Student: The target is an integrase arm-type DNA-binding domain-containing protein from Avibacterium: MARKTQQLTDTQIKKAKAGEKVISLSDGGGLYLQIELSGTKTWLFKYAKPYTKKRTNKTIGNYPTITLAQARTNHSLITQIKVQLERA

The starting nanobody is: EVQLVESGGGLVQPGGSLRLSCAASGRISSDDYMGWYRQAPGKGRELVAGIAVGNGRTGYADSVKGRFTISRDNAKNTLYLQMNSLRPEDTAVYYCAFIDDYERGGRYYIYIYWGQGTLVTVSS

Predicted structure:
């Protein structure tokens, strides 16, 4: 049922602009770039906290200060420790 | 700002032991996490072991379970990694990490702070 999500490219990110509304571009795995009407591009991680079950969007910084490669790396490294600490 | 300084790396024979230390300075909250990551030549950085600051819960990569032990001394604000039964495939630069997971102004933030790394070489 789940369809394969294509990963972002730097070209897509550089050219992307919000028109009439805020947009989100997914890189897969819960990592996405949110583009504000102002033009600000913010990296976000989606995940759910184990005890509250609340989904949160964690901000790691703005493009291009945080590059696509850095965002992917940070997402992977944070996911690794979260998974291991949540296992019994 | 948190500063992290690793020590204890070196050259050791297979089957040997090393203890890594990471002195942390700055504010650390009970909601934060600390861990050891490693990066072997030509590979990406990967988690070795993690610890939750507030309750001391630990977690380990499958490749090191039973051989490595993470611990933290609250009084000294120092993170440790005891590495036993070392193997050549454990050769890597080991990094201390502090994961700052906080809320400000209704937004949620997460950042990783890194030490400079300490080299561990396991070879005959």
């Amino acid at each position: 049922m789940a369809r394969k999500t294509q990963q972002l490219t730097d070209t897509q990110i550089k050219k992307a602009k919000a028109g009439e509304k805020v947009i989100s571009l997914s890189d897969g795995g819960g990592l996405y770039l949110q583009i504000e009407l102002s033009g600000t591009k913010t990296w976000l991680f989606k995940y759910a906290k184990p005890y509250t079950k609340k989904r949160t969007n964690k901000t790691i910084g703005n493009y291009p200060t945080i590059t696509l490669a850095q965002a992917r790396t940070n997402h992977s490294l944070i996911t690794q420790i979260k998974v291991q600490l949540e296992r019994a | 700002e948190v500063q992290l300084v690793e020590s204890g790396g070196g050259l050791v024979q297979p089957g040997g032991s090393l203890r890594l230390s990471c002195a942390a300075s700055g504010r650390i909250s009970s909601d934060d996490y600390m861990g050891w990551y490693r990066q072997a030549p030509g590979k990406g950085r990967e988690l070795v072991a993690g610890i939750a600051v507030g309750n001391g819960r630990t977690g380990y990569a499958d490749s090191v379970k039973g051989r490595f032990t993470i611990s933290r001394d609250n009084a000294k604000n120092t993170l440790y990694l005891q590495m036993n039964s070392l193997r050549p495939e454990d050769t890597a630069v080991y990094y201390c990490a502090f994961i700052d997971d906080y809320e400000r102004g209704g937004r949620y933030y997460i950042y990783i702070y890194w030490g400079q790394g300490t080299l561990v070489t396991v070879s005959s």

Tutor: The structures are predicted, and every verdict on binding is computed from their interfaces rather than measured.

Student: Numbering each chain sequentially, what is your verdict on the binder substitutions Arg57 to Leu, Gly59 to Tyr, Tyr108 to Glu and Tyr109 to Ala?

Tutor: Unfavourable; predicted binding goes down. Leu57 and Tyr59 settle against the target's Leu85, and Glu108 forms a salt bridge with its Lys58. But position 108 leaves target Thr56, and the binder framework loses Leu47's contact with Gln84 and Asp62's salt bridge to Arg87. No single substitution can be blamed. The starting design remains the template, the one each mutant is built on and compared with.

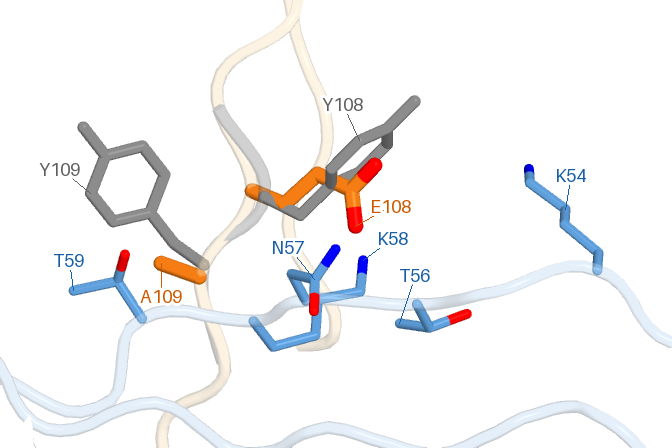
Tyr108 to Glu and Tyr109 to Ala beside target Thr56, Lys58 and Thr59, with old side chains gray, new ones orange and target residues blue. Each close-up shows one of several predicted models, with close polar atoms joined by dashes; a bond that most other predictions lack is treated as absent in the text.

Student: If Tyr109 to Trp were the only difference from the template, would binding remain the same?

Tutor: Yes, it is predicted to stay about level. Either ring rests against the target's Thr59, and the larger one finds no new partner.

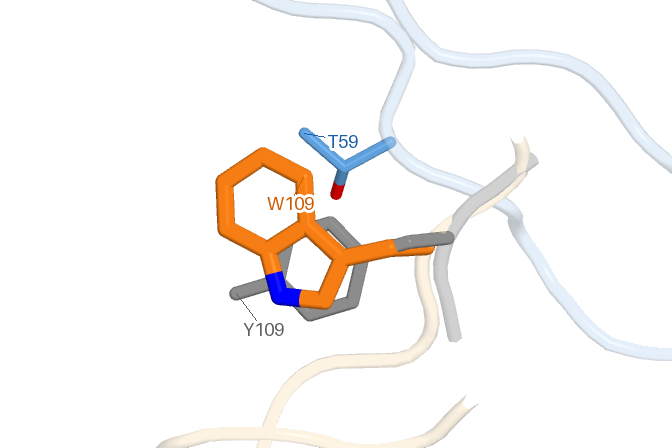
Tyr109 to Trp beside target Thr59.

Student: Does a mutant with Ser30 to Asp, Ala52 to Ile and Asn55 to Ser outperform the template?

Tutor: No, computed performance is on par. Ile52 in CDR2 reaches the target's Leu85, which alanine only grazes, but that hydrophobic contact brings no net gain here. Binder positions 30 and 55 have no lasting contact before or after.

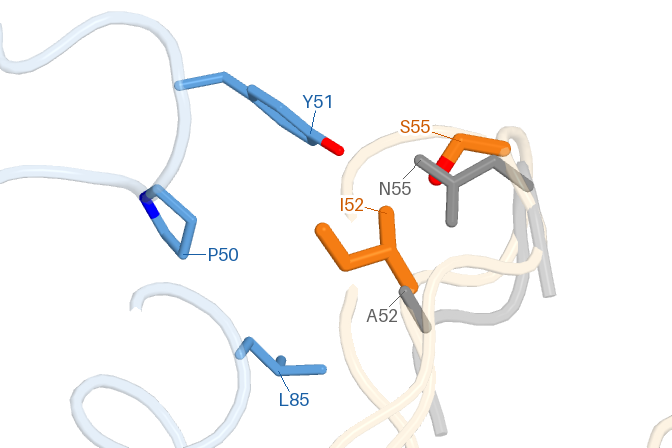
Ala52 to Ile and Asn55 to Ser, with target Pro50, Tyr51 and Leu85.

Student: Do Arg57 to Glu, Tyr108 to Trp and Tyr109 to Leu together reduce affinity?

Tutor: Yes, predicted affinity falls. Trp108 keeps the backbone hydrogen bond to target Thr59 and the contact with Lys58, but loses Thr56. Leu109 still meets Thr59, and binder position 57 stays peripheral despite its reversed charge. These small contact changes don't identify the cause.

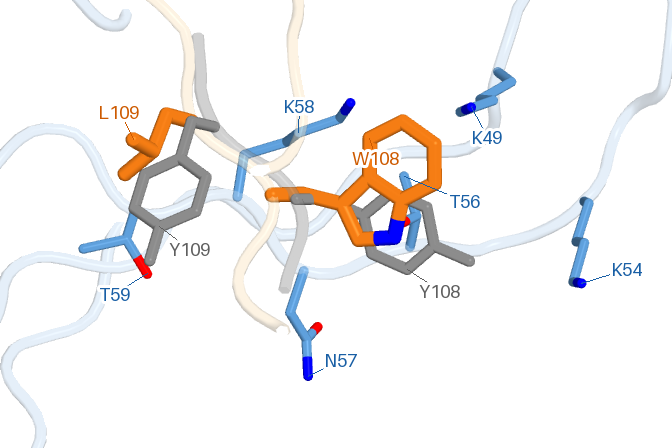
Tyr108 to Trp and Tyr109 to Leu along target Lys54, Thr56, Lys58 and Thr59.

Student: Is combining Tyr33 to His, Gly35 to Glu and Gly50 to Tyr an upgrade?

Tutor: No, a large predicted downgrade, with no reliable placement on the target. In the template, Tyr33 leans on target Leu85 and both glycines lie close to Ile81. Added bulk or charge may not fit against this hydrophobic helix face, though that is an inference.

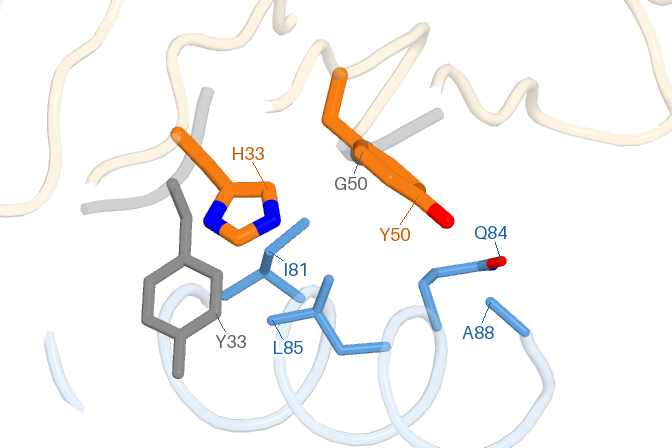
Gly50 to Tyr and Tyr33 to His, with target Ile81, Gln84, Leu85 and Ala88.

Student: How would you rate Ile51 to Leu?

Tutor: Neutral; modelled binding is flat. This CDR2 residue only brushes the target's Leu85, and leucine adds just a glancing touch on Ile81.

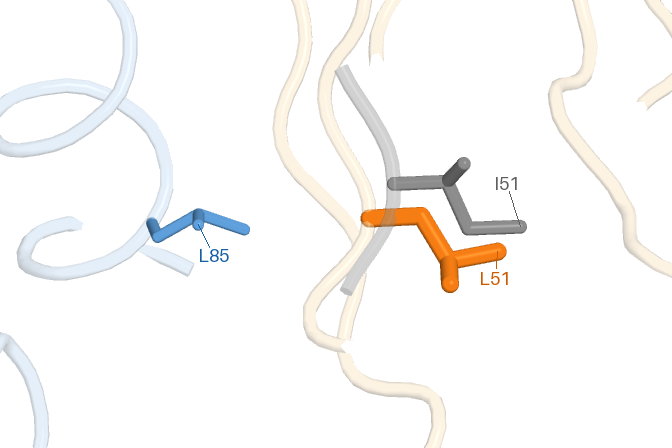
Ile51 to Leu near target Leu85.

Student: With Ile112 to Met alone, would binding stay the same?

Tutor: Yes, roughly, by prediction. Both side chains sit against the target's Leu77 and Ile78, so this CDR3 position seems to accept hydrophobic residues of different shapes.

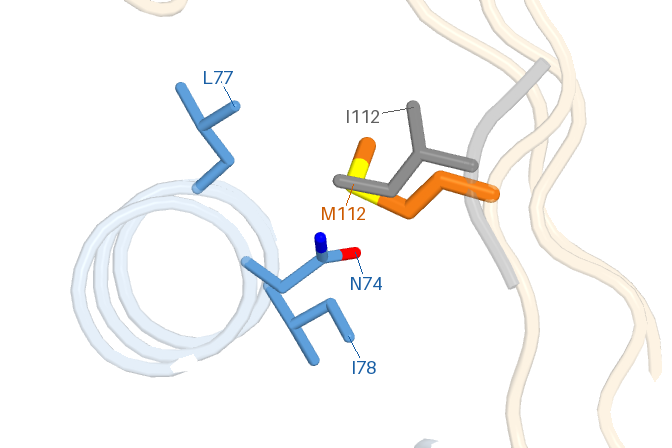
Ile112 to Met beside target Asn74, Leu77 and Ile78.

Student: Is it fair to say Tyr108 to Pro beats the template?

Tutor: No, they are predicted to be on par. Proline gives up target Thr56 but keeps Lys58 and the backbone hydrogen bonding to Thr59. That suggests the main chain matters more here than the aromatic ring.

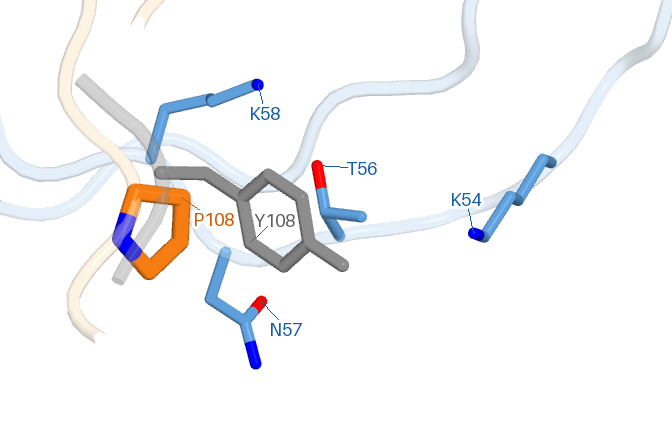
Tyr108 to Pro beside target Lys54, Thr56, Asn57 and Lys58.

Student: Do Tyr33 to Asp, Ile99 to Val and Ile112 to Leu weaken binding?

Tutor: No, computed affinity seems steady. Val99 still touches target Ile81, and Leu112 still covers Leu77 and Ile78. The binder's Asp33 and Asp101 gain salt bridges to Lys82 while its Asp62 loses the one to Arg87, perhaps an even trade.

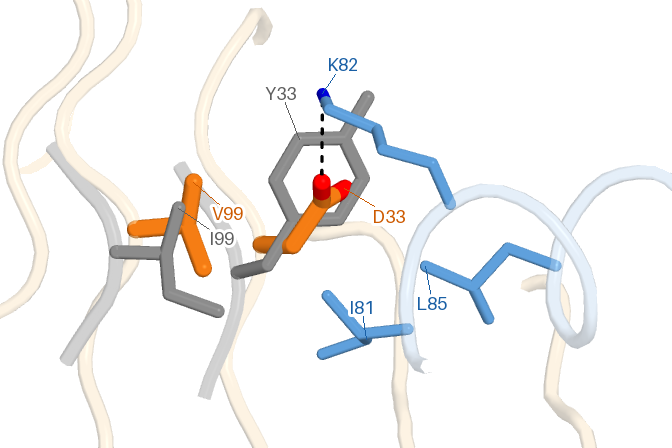
Tyr33 to Asp and Ile99 to Val, with target Ile81, Lys82 and Leu85.

Student: Would Gly59 to Arg, Tyr108 to Leu and Tyr109 to Ser be an upgrade?

Tutor: No, a predicted downgrade. Arg59 hydrogen-bonds to the backbone of target Gln84, but binder Leu47 loses Gln84, Asp62 loses Arg87, and position 108 loses Thr56. The mutant with Tyr59 shows the same losses, so a large residue there may nudge the framework off the helix. Both mutants also replace Tyr108 and Tyr109, which leaves the cause open.

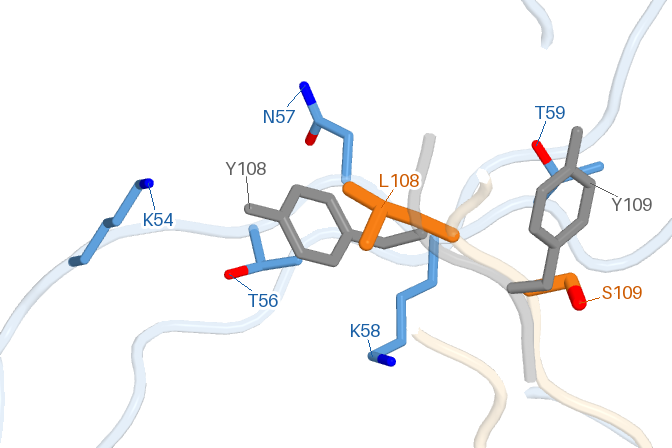
Tyr108 to Leu and Tyr109 to Ser along target Thr56, Lys58 and Thr59.

Student: What is the verdict on Gly35 to Asp, Tyr109 to Met and Ile112 to Leu?

Tutor: Strongly unfavourable; the prediction finds no dependable binding arrangement. Leu112 has appeared in a neutral mutant, and position 109 has taken several side chains without such a collapse. Suspicion falls on Asp35: both mutants with an acid there, next to the target's nonpolar Ile81, fail this way, though neither isolates it.

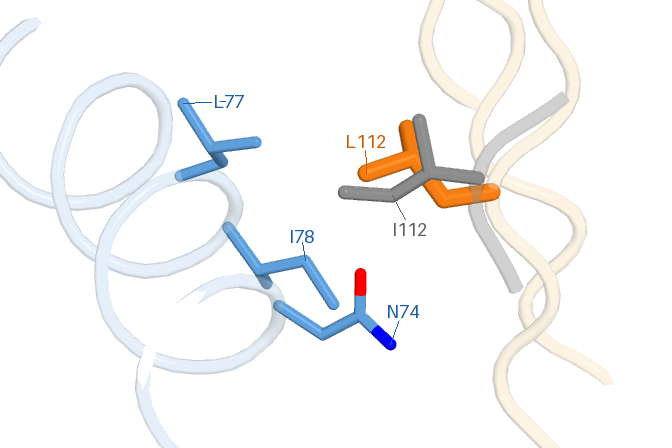
Ile112 to Leu beside target Asn74, Leu77 and Ile78.

Student: If only Ile51 to Ser is changed, does binding hold?

Tutor: Yes, it is expected to stay much the same. Serine, like leucine, only skims the target's Ile81 and Leu85, so size and polarity seem to matter little here. The template is still the starting design.

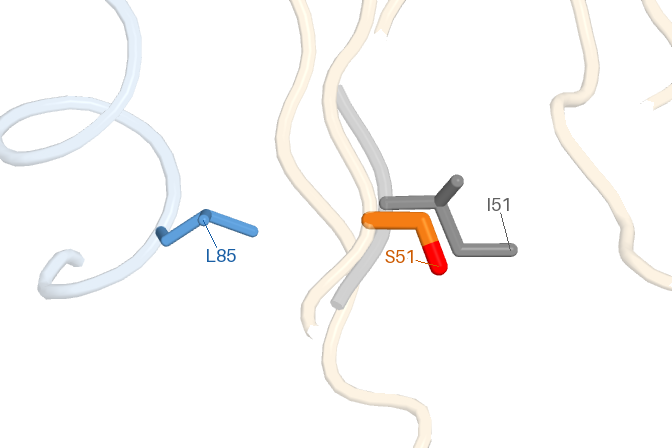
Ile51 to Ser near target Leu85.

Student: Does the combination of Tyr33 to Val, Ala52 to Ile, Tyr109 to Trp and Ile110 to Leu outperform the template?

Tutor: Yes, it is predicted to, and it becomes the new template. Val33 adds target Pro50 and Ile81 to its Leu85 contact, and Ile52 meets Pro50, Tyr51 and Leu85. Leu110 keeps Lys58 and Ile78 and also reaches Phe45 and Tyr47, while Trp109 stays on Thr59. The binder now covers more hydrophobic surface, spanning helix, strand and loop, which plausibly explains the gain. Ile52 and Trp109 have each appeared in neutral mutants, hinting at Val33, Leu110 or the combination.

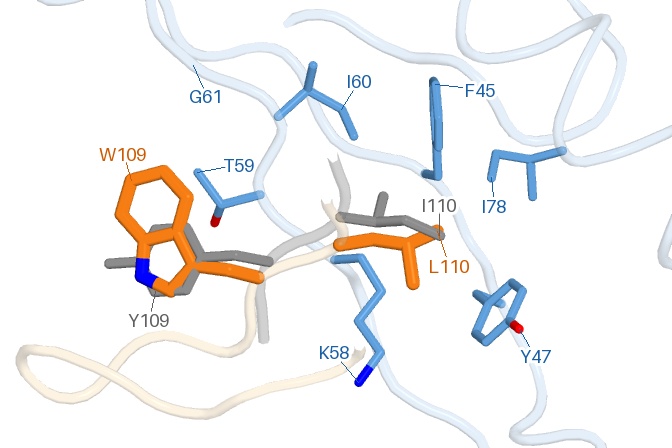
Ile110 to Leu and Tyr109 to Trp, with target Phe45, Tyr47, Lys58, Thr59 and Ile78.

Student: Do Asp101 to Arg, Trp109 to Leu and Ile112 to Leu lower affinity?

Tutor: Yes, modelled affinity drops, and the binder shifts position. Asp101 lies against target Lys49 and pairs with Lys58; arginine loses both and is probably unwelcome among those positive charges. Leu109 moves from Thr59 to Ile60 and Leu112 adds Asn74, while the binder's Val33 and Ile52 lose Pro50. Charge reversal is a likely contributor, but isn't tested alone.

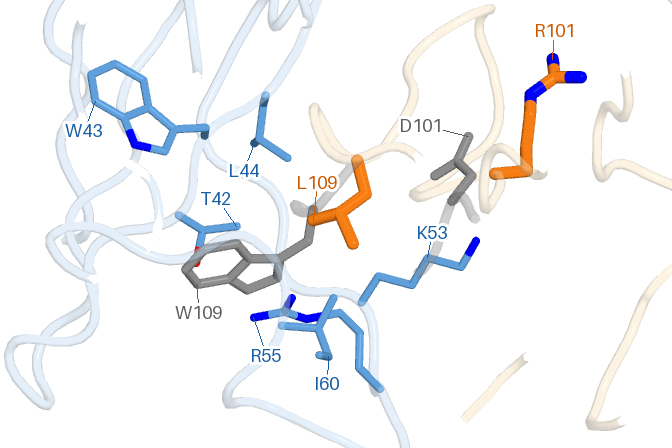
Asp101 to Arg and Trp109 to Leu, with the old binder laid onto the new pose, near target Leu44, Lys53, Arg55 and Ile60.

Student: Is Ile99 to Leu an upgrade?

Tutor: Yes, a predicted upgrade, and the template now carries it. Oddly, leucine touches the target's Ile78 and Ile81 less than isoleucine does. The gains lie elsewhere in CDR3: Asp101 forms a salt bridge with target Lys49, Arg107 meets Thr59, and Trp109 hydrogen-bonds to Lys58 through the backbone, although Leu110 loses its backbone bond to Thr59. Moving the side chain's branch point may let the loop settle differently.

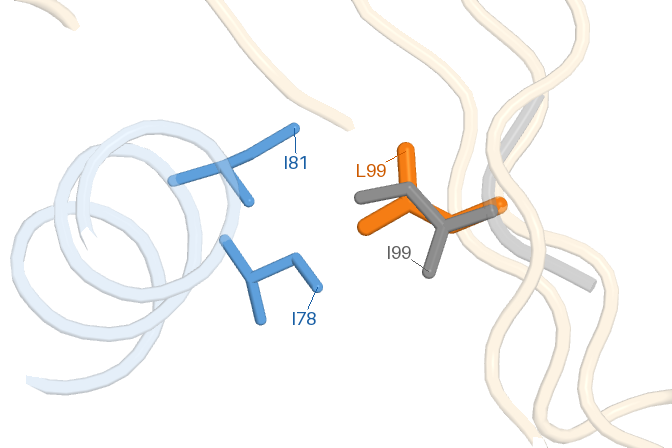
Ile99 to Leu beside target Ile78 and Ile81.

Student: How do you judge Ser30 to Asp, Ile51 to Thr and Val53 to Met?

Tutor: Favourable; computed binding goes up, and all three join the template. The contacts don't explain it. Asp30 rests on target Tyr51 as serine does, Thr51 hardly reaches Leu85, and Met53 has no persistent partner. An acid might suit the lysines around that target loop, but no new salt bridge appears.

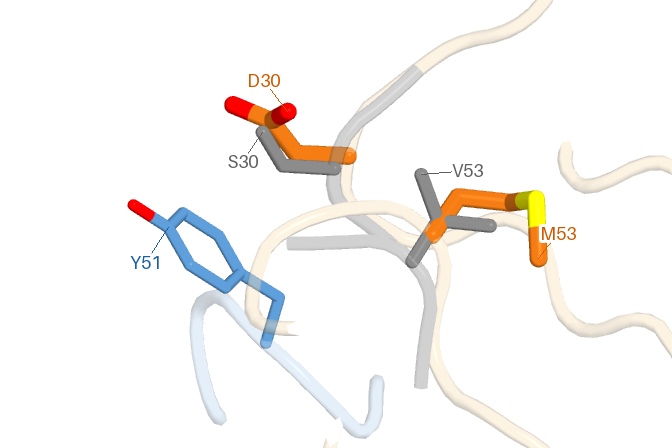
Ser30 to Asp and Val53 to Met, with target Tyr51.

Student: With Val33 to Asp, Ile52 to Ala, Leu99 to Ile and Leu110 to Ile, would binding be unchanged?

Tutor: No, it is predicted to fall sharply. Positions 33 and 52 let go of target Pro50, Ile110 loses Phe45 and Tyr47, and the binder's Asp30 and Asp31 lose their hold on Tyr51. Salt bridges from Asp33 and Asp101 to target Lys82 don't compensate. Asp33 is tolerated in the starting background, so the cost probably comes from dismantling the broader interface built since.

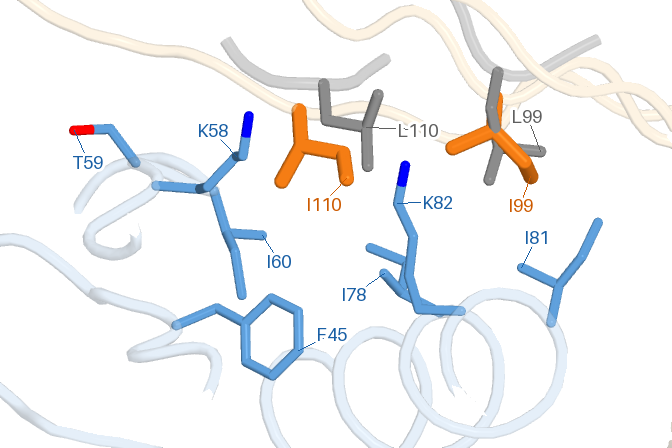
Leu110 to Ile and Leu99 to Ile, with target Phe45, Lys58, Ile78 and Ile81.

Student: Would a mutant with Asp31 to Glu, Tyr108 to His and Leu110 to Ile outdo the template?

Tutor: No, it is predicted to underperform. Glu31 keeps the hydrogen bonds to target Tyr51 and Thr52 but loses Pro50, His108 loses Thr56, and binder Asp101 no longer lies snugly against Lys49. Ile110 retains Phe45 and Tyr47 here, so reaching them doesn't require leucine. Several small losses may add up.

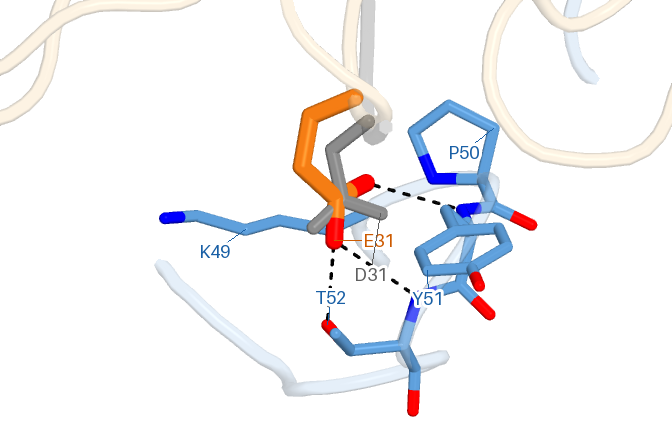
Asp31 to Glu beside target Lys49, Pro50, Tyr51 and Thr52.

Student: Do Asp30 to Ser, Thr51 to Ile, Met53 to Ile and Trp109 to Tyr reduce affinity?

Tutor: Yes, expected affinity decreases. The substituted residues keep their contacts, and the only visible loss is binder Arg107 leaving target Thr59. The mutant largely undoes the last gain, which fits the outcome, but the contacts say little about why.

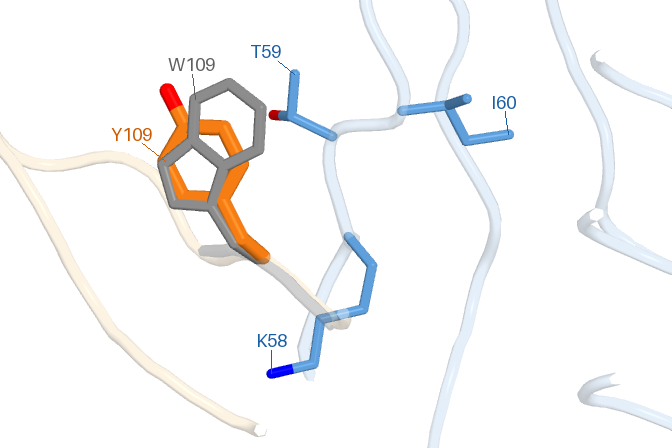
Trp109 to Tyr beside target Lys58, Thr59 and Ile60.

Student: Which design comes out best overall?

Tutor: The current template, with Ser30 to Asp, Tyr33 to Val, Ile51 to Thr, Ala52 to Ile, Val53 to Met, Ile99 to Leu, Tyr109 to Trp and Ile110 to Leu. It is predicted to bind far better than the start, with a confidently modelled interface: EVQLVESGGGLVQPGGSLRLSCAASGRISDDDVMGWYRQAPGKGRELVAGTIMGNGRTGYADSVKGRFTISRDNAKNTLYLQMNSLRPEDTAVYYCAFLDDYERGGRYWLYIYWGQGTLVTVSS

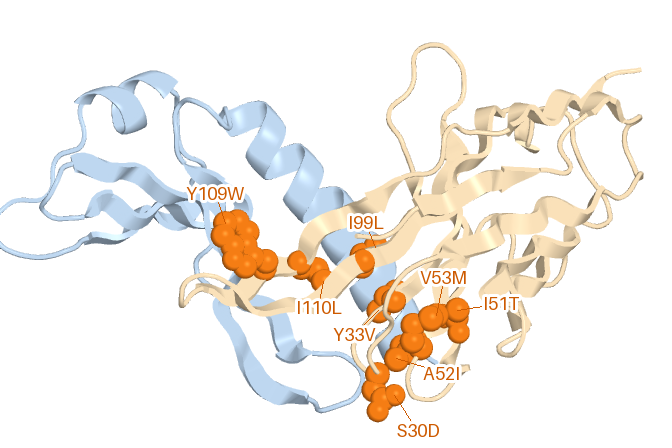
The final complex, with the target pale blue, the binder pale orange and side chains that differ from the start as orange spheres.

Student: What does this target want from a binder?

Tutor: The predictions favour broad hydrophobic coverage with acids at its edge. The target's helix face of Leu77, Ile78, Ile81 and Leu85 takes nonpolar and aromatic side chains, supplied by the binder's Tyr37, Leu47, Ile112 and Trp114. Aliphatic Val33 and Ile52 link that helix to target Pro50, and Leu110 reaches the strand's Phe45 and Tyr47. Leucine is preferred to isoleucine at 99, apparently indirectly.

Binder Asp31 hydrogen-bonds to the target loop at Tyr51 and Thr52, Asp101 pairs with Lys49 and Lys58, and the CDR3 backbone at 108 and 109 bonds to the strand at Lys58 and Thr59.

The predictions lean against acids at binder position 35, bulk at 50 or 59, a positive charge at 101, and replacing both aromatics at 108 and 109, though each warning comes from combined substitutions. They also disfavour trading the hydrophobic contacts around target Pro50 for salt bridges to Lys82.